# Design review of a minibinder against the mRNA interferase YafQ

Target, YafQ from Chlamydiota: MLKPKNTKQFKKDLKKYEHNKLILKELYLVIAYLLNEQVLPNQYRDHALLGNWQGRRECHIKNDTLLIYKLLPEERAIRFERIGSHSEVLNM

Starting minibinder, 93 residues: MEVKIKITESENNTLITISVTSKDEKEVREVARKMKKIKDKVDDPEIIISLVFSKLKDGSYQVVIDVLYPKTNNSDALINLIRGLFLLLFELQ

The two are predicted to dock like this:
Amino acid sequence: MLKPKNTKQFKKDLKKYEHNKLILKELYLVIAYLLNEQVLPNQYRDHALLGNWQGRRECHIKNDTLLIYKLLPEERAIRFERIGSHSEVLNM
Amino acid sequence: MEVKIKITESENNTLITISVTSKDEKEVREVARKMKKIKDKVDDPEIIISLVFSKLKDGSYQVVIDVLYPKTNNSDALINLIRGLFLLLFELQ
Repeated sequence: MLKPKNTKQFKKDLKKYEHNKLILKELYLVIAYLLNEQVLPNQYRDHALLGNWQGRRECHIKNDTLLIYKLLPEERAIRFERIGSHSEVLNM
Repeated sequence: MEVKIKITESENNTLITISVTSKDEKEVREVARKMKKIKDKVDDPEIIISLVFSKLKDGSYQVVIDVLYPKTNNSDALINLIRGLFLLLFELQ
């Protein structure tokens, strides 16, 4: 599996969801797919970001909650960078 | 140490399989002990957990935890179980 890395901001973002059971359940399932390099089911709408976010990917955990991550192929690693609404993680 | 995760889904259930393999018996037994501690906190009868420690033919050691649950289960027990296992896996990096 890929080596997981977490940013300080991702850990901080996660605290907002510590009581949101539905988001956490989906998040950990998505993380498991990503760490094992399994193709995410279509419902998560995983895709590359463009422009100023080039090199990052986003997927839709549930509703308006996005996971922002970066693949680090030279290290065989994945860095989880943000979780939150579109405005919180992309338009801040 | 080698860590593998496998997700297997059916119409109604999700199965998460986590295996940890190493030539170092103490490392694998410590992981098994921590997994058992996490498993033993679960009191939801819909969540089926199997934890197996083995010595493999090549002389390495392996612990495998299987977590089977209905897709409709959103209990605190399930969320705490999954989070505990993932925090353990991140610690092993």

The site centered on a helical stretch of the target from K21 to N36, along with nearby Q38 and the N-terminal residues M1, K3 and P4. Binder strand 1 ran past target M1, L35, A32 and Y33. Binder helix 2 began with a salt bridge from D76 to target K21, placed I82, R83 and F86 around target Y28, and reached target P4 through F90. The binder loop before that helix hydrogen-bonded to target K25.

All structures here were modeled, so every effect on binding is a prediction, not a measurement. Each mutant was made from the current lead and compared with it, beginning with the starting design.

## L78I

L78I, early in binder helix 2, was predicted to impair binding. Leucine had rested against target K25, while the mutant could not be placed reliably on the target. Isoleucine branches close to the backbone, which may have suited this helical position poorly.

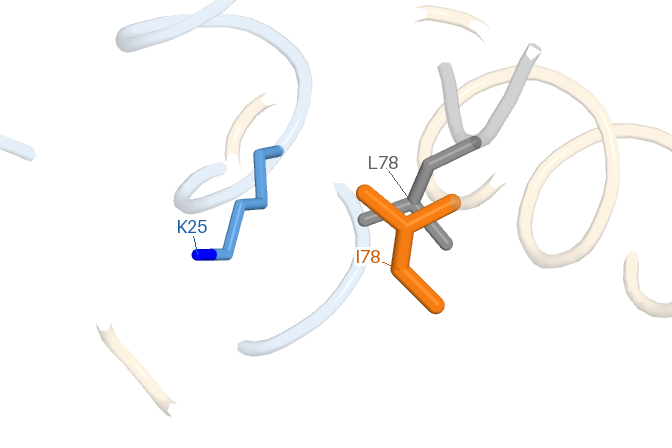
L78I beside target K25, with the old side chain in gray, the new one in orange and the target's residues in blue. Each close-up shows one of several predicted models, with close polar atoms joined by dashes; some don't hold up in repeat predictions, and the text doesn't count them.

## V3L

In strand 1, V3L left predicted binding about the same and was not kept. Both side chains lay against target M1, and binder Q93 gained a hydrogen bond to the backbone of target L2. The extra carbon apparently added little.

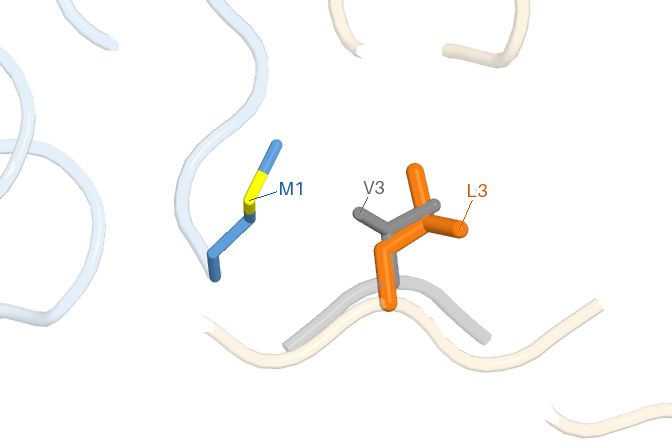
V3L shown with target M1.

## L78N

The calculation was indifferent to L78N, so leucine stayed. Asparagine replaced packing against target K25 with a hydrogen bond to it. Binder I82 gained contact with target K25 and L29, but binder I7 lost target L29, binder I79 lost target L24, and the backbone of binder K71 lost its bond to target K25. These changes may have canceled out.

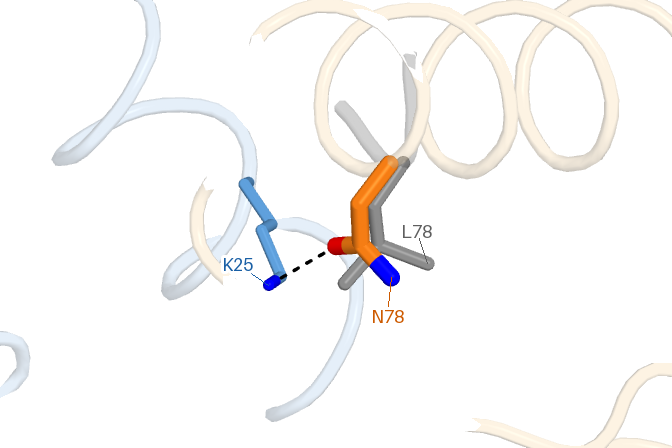
L78N near target K25, with the old binder laid onto the new pose.

## Y69R and R83K

Pairing Y69R in strand 4 with R83K in helix 2 had a negative predicted effect. Y69 had only grazed target K25, whereas R83 had lain against target Y28. The mutant gave no dependable pose, and neither edit could be blamed individually.

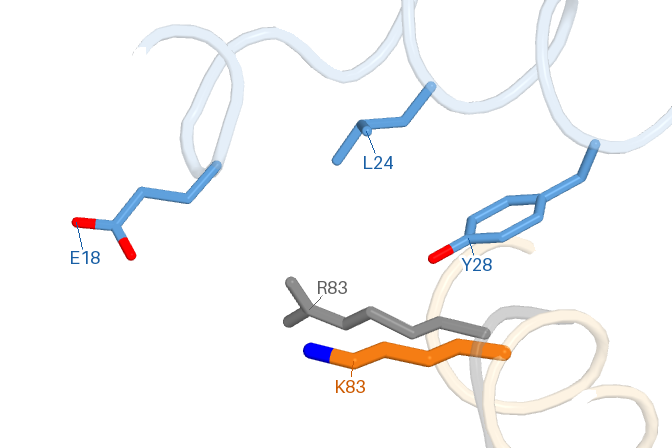
R83K with target E18, L24 and Y28.

## R83F

R83F was disfavored by the calculation. An aromatic ring could in principle take over arginine's packing on target Y28, but the modeled complex was too uncertain to show this. A long, flexible, polar side chain may fit better here.

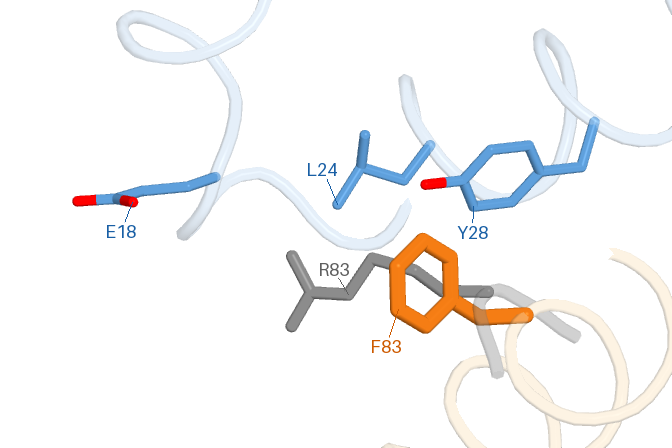
R83F alongside target E18, L24 and Y28.

## F90L and Q93E

Near the binder's C-terminus, F90L and Q93E were together predicted to impair binding. F90 had contacted target P4, and Q93 target K3 and P4, but the mutant's placement was unresolved. Losing the ring, adding a negative charge, or both could have been responsible.

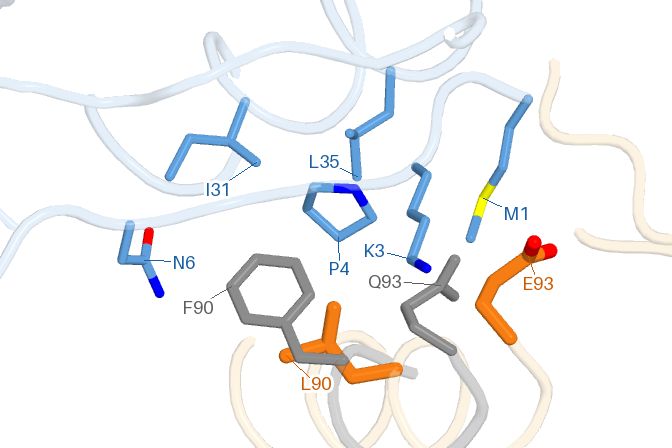
F90L and Q93E among target residues including K3, P4, I31 and L35.

## T72W

T72W, in the loop before helix 2, had a neutral predicted effect and was set aside. Tryptophan, like threonine, only brushed target K25, so its large ring found little to cover.

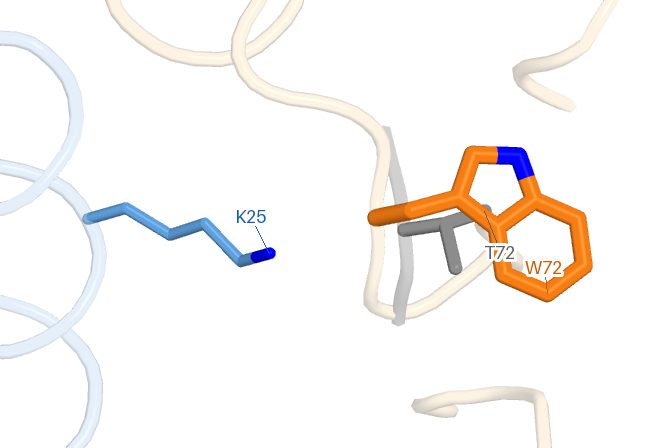
T72W next to target K25.

## V3G

V3G was predicted to improve binding, and this mutant became the current lead. Removing the side chain gave up most of the contact with target M1. Elsewhere, binder E9 began packing against target Y33, and binder F90 against target L35. Glycine may have let the strand settle differently, though the local contacts did not explain the gain.

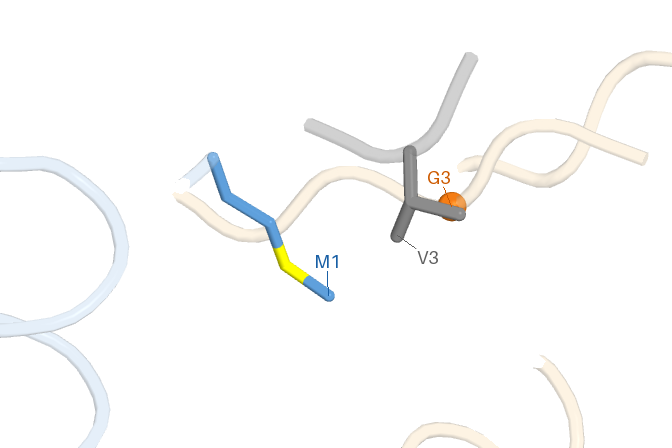
V3G beside target M1.

## I7P

The calculation strongly favored I7P, which was carried forward with V3G. Isoleucine had contacted target L29, A32 and Y33, with a backbone hydrogen bond to target Q38. Proline kept A32 and Y33, gave up L29, and packed against Q38 in place of that bond. Proline lacks a backbone NH and often disrupts strands, but here its compact, rigid ring may have matched the surface around the target's small A32.

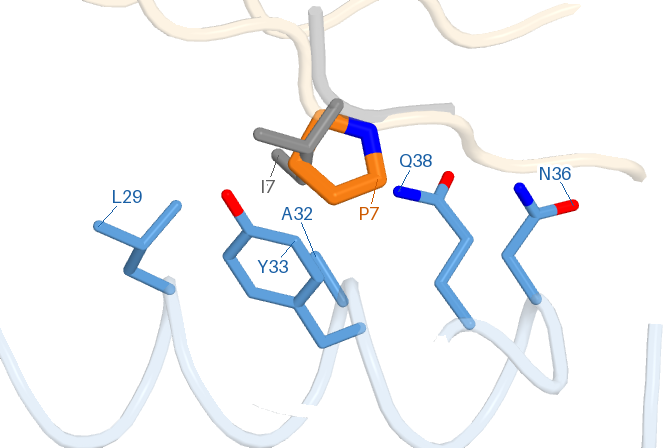
I7P with target L29, A32, Y33, N36 and Q38.

## L89W

L89W, late in helix 2, had a large negative predicted effect. Leucine had touched target M1, and tryptophan reached target P4 and L35 as well. Binder K4 gained target M1, and binder R83 bonded to the backbone of target E18. However, binder I5 and F90 lost target L35, and binder Q93 lost target M1. The bulky ring probably displaced neighbors that had fitted better.

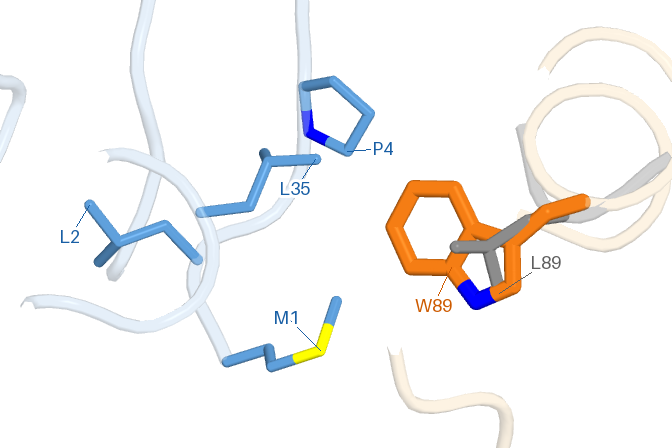
L89W among target M1, L2, P4 and L35.

## N74Y

Predicted binding hardly moved with the loop edit N74Y, and asparagine stayed. Tyrosine preserved the contact with target L22 and exchanged a hydrogen bond to target K25 for packing. Lysine offers both a charged tip and a hydrocarbon stem, so the trade may have been even.

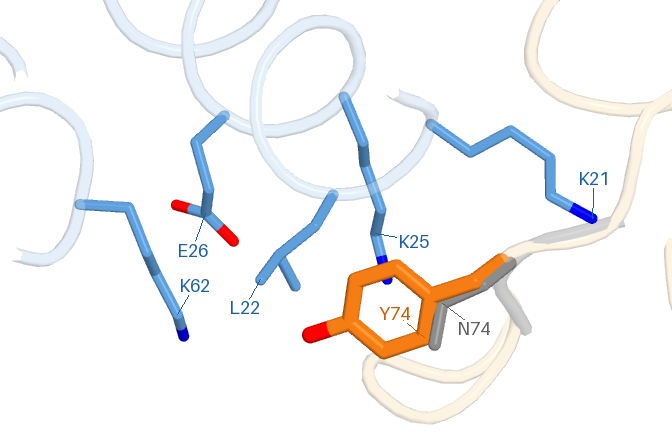
N74Y near target residues including K21, L22 and K25.

## E9V

E9V, in strand 1, was neither favored nor disfavored, and was not adopted. Glutamate had both packed against and hydrogen-bonded to target Y33. Valine retained the packing and added target L29, perhaps making up for the missing bond.

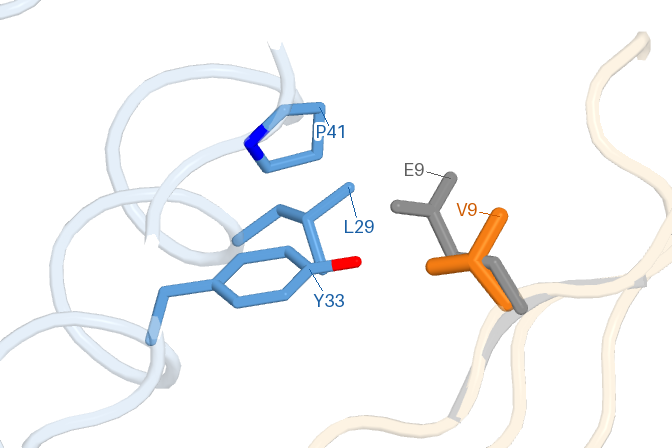
E9V with target L29, Y33 and P41.

## I82L and Q93A

The predicted effect of I82L with Q93A was positive, and both edits entered the current lead. Leucine lay against target Y28, as isoleucine had. At the binder's terminus, alanine contacted target K3 and P4, where glutamine had most recently contacted M1 and P4. Binder F90 shifted from target L35 to target I31 and F80. Leucine's greater helix propensity or a smaller terminal residue could have allowed this repacking, but neither edit was tested alone.

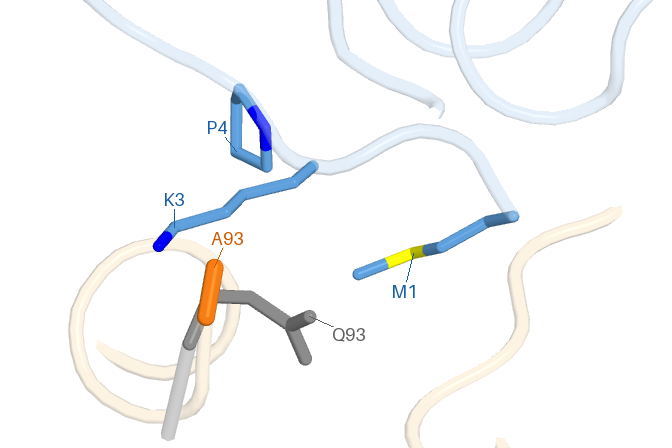
Q93A beside target M1, K3 and P4.

## P7F and S75Y

Combining P7F with the loop edit S75Y was predicted to impair binding greatly. Phenylalanine kept proline's partners and added target L29. Serine had skimmed target K21, while tyrosine made no consistent contact. Binder E9 and Y69 lost their packing on target Y33 and K25, respectively, although binder R83 bonded to the backbone of target E18. Losing proline was a plausible cause, but S75Y may have contributed.

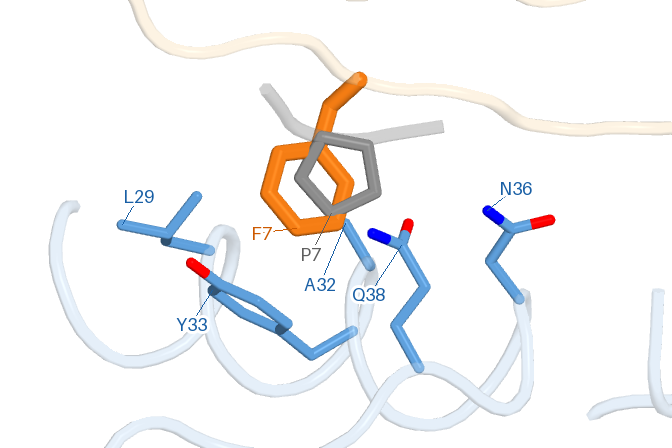
P7F with target L29, A32, Y33, N36 and Q38.

## K4G

K4G, in strand 1, made no appreciable difference to predicted binding and was dropped. Neither residue did more than graze target M1. Binder R83 gained a hydrogen bond to the backbone of target E18, while binder F86 lost contact with target A32.

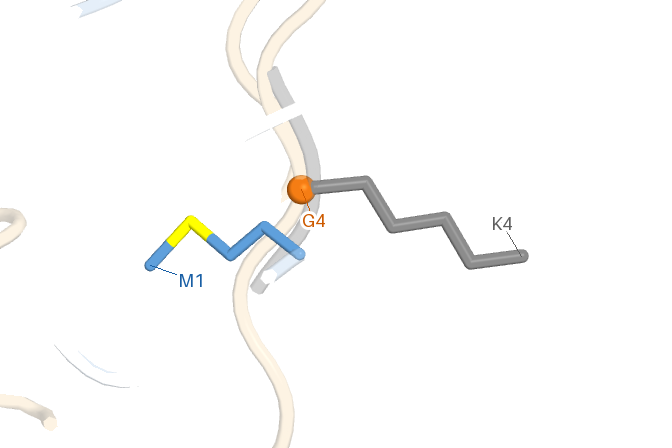
K4G next to target M1.

## I5V

The calculation rated I5V about level with the current lead, which kept isoleucine. The shorter valine no longer reached target M1 but still covered target A32 and L35, suggesting that this M1 contact was dispensable.

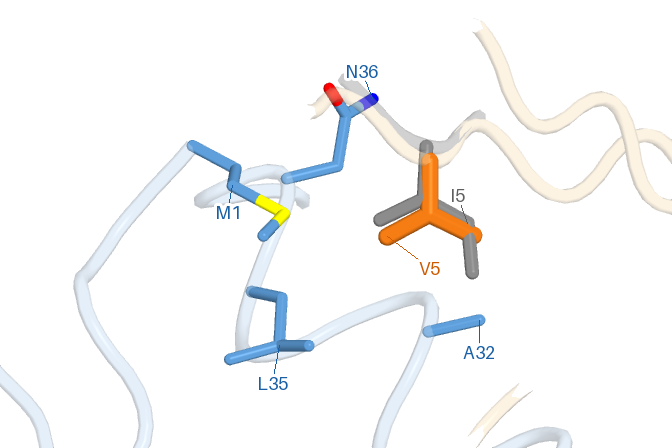
I5V among target M1, A32, L35 and N36.

## P7R and L82M

P7R with L82M was strongly disfavored by the calculation. Proline had sat against target A32, Y33 and Q38, and leucine against target Y28, but no trustworthy pose emerged for the mutant. A long, charged arginine may have been a poor match for proline's site, though its effect could not be separated from that of L82M.

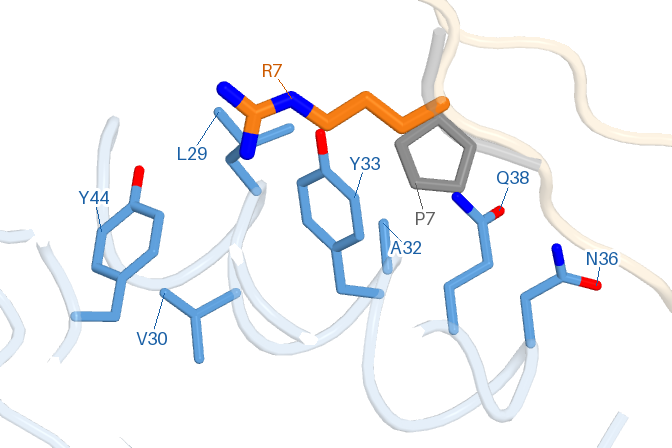
P7R near target residues including A32, Y33 and Q38, with the mutant laid onto the earlier design's pose.

## V3G, I7P, I82L and Q93A together

The best design carried these four edits. It was strongly favored over the start, and its interface was modeled with confidence.

Final sequence: MEGKIKPTESENNTLITISVTSKDEKEVREVARKMKKIKDKVDDPEIIISLVFSKLKDGSYQVVIDVLYPKTNNSDALINLLRGLFLLLFELA

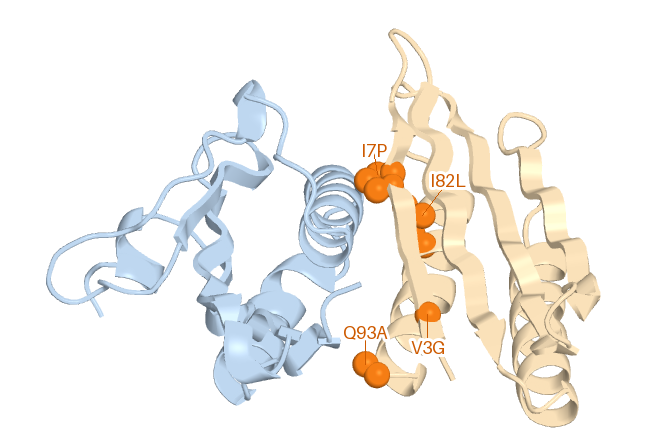
The whole final complex, with the target in pale blue, the binder in pale orange and the side chains that differ from the start as orange spheres.

## What this target wants from a binder

On binder strand 1, the predictions favored compact residues: glycine at 3 and, above all, proline at 7, against target A32, Y33 and Q38. Position 5 accepted isoleucine or valine against target A32 and L35, and position 9 accepted glutamate or valine against target Y33.

On binder helix 2, the favored arrangement surrounded target Y28 with L82, R83 and F86, and set aromatic F90 against target P4, I31 and F80, with a small alanine beyond it at 93. Acidic D76 and hydrophobic I79 of the binder also engaged target K21, though they, like F86, were never varied. Around target K25, binder positions 74 and 78 tolerated either packing or hydrogen bonding.

The predictions argued against isoleucine at binder position 78, phenylalanine at 83 and especially tryptophan at 89. Replacing binder P7 or F90 also looked risky, although that evidence came from paired edits. Added bulk brought no predicted gain, even when it reached more of the target.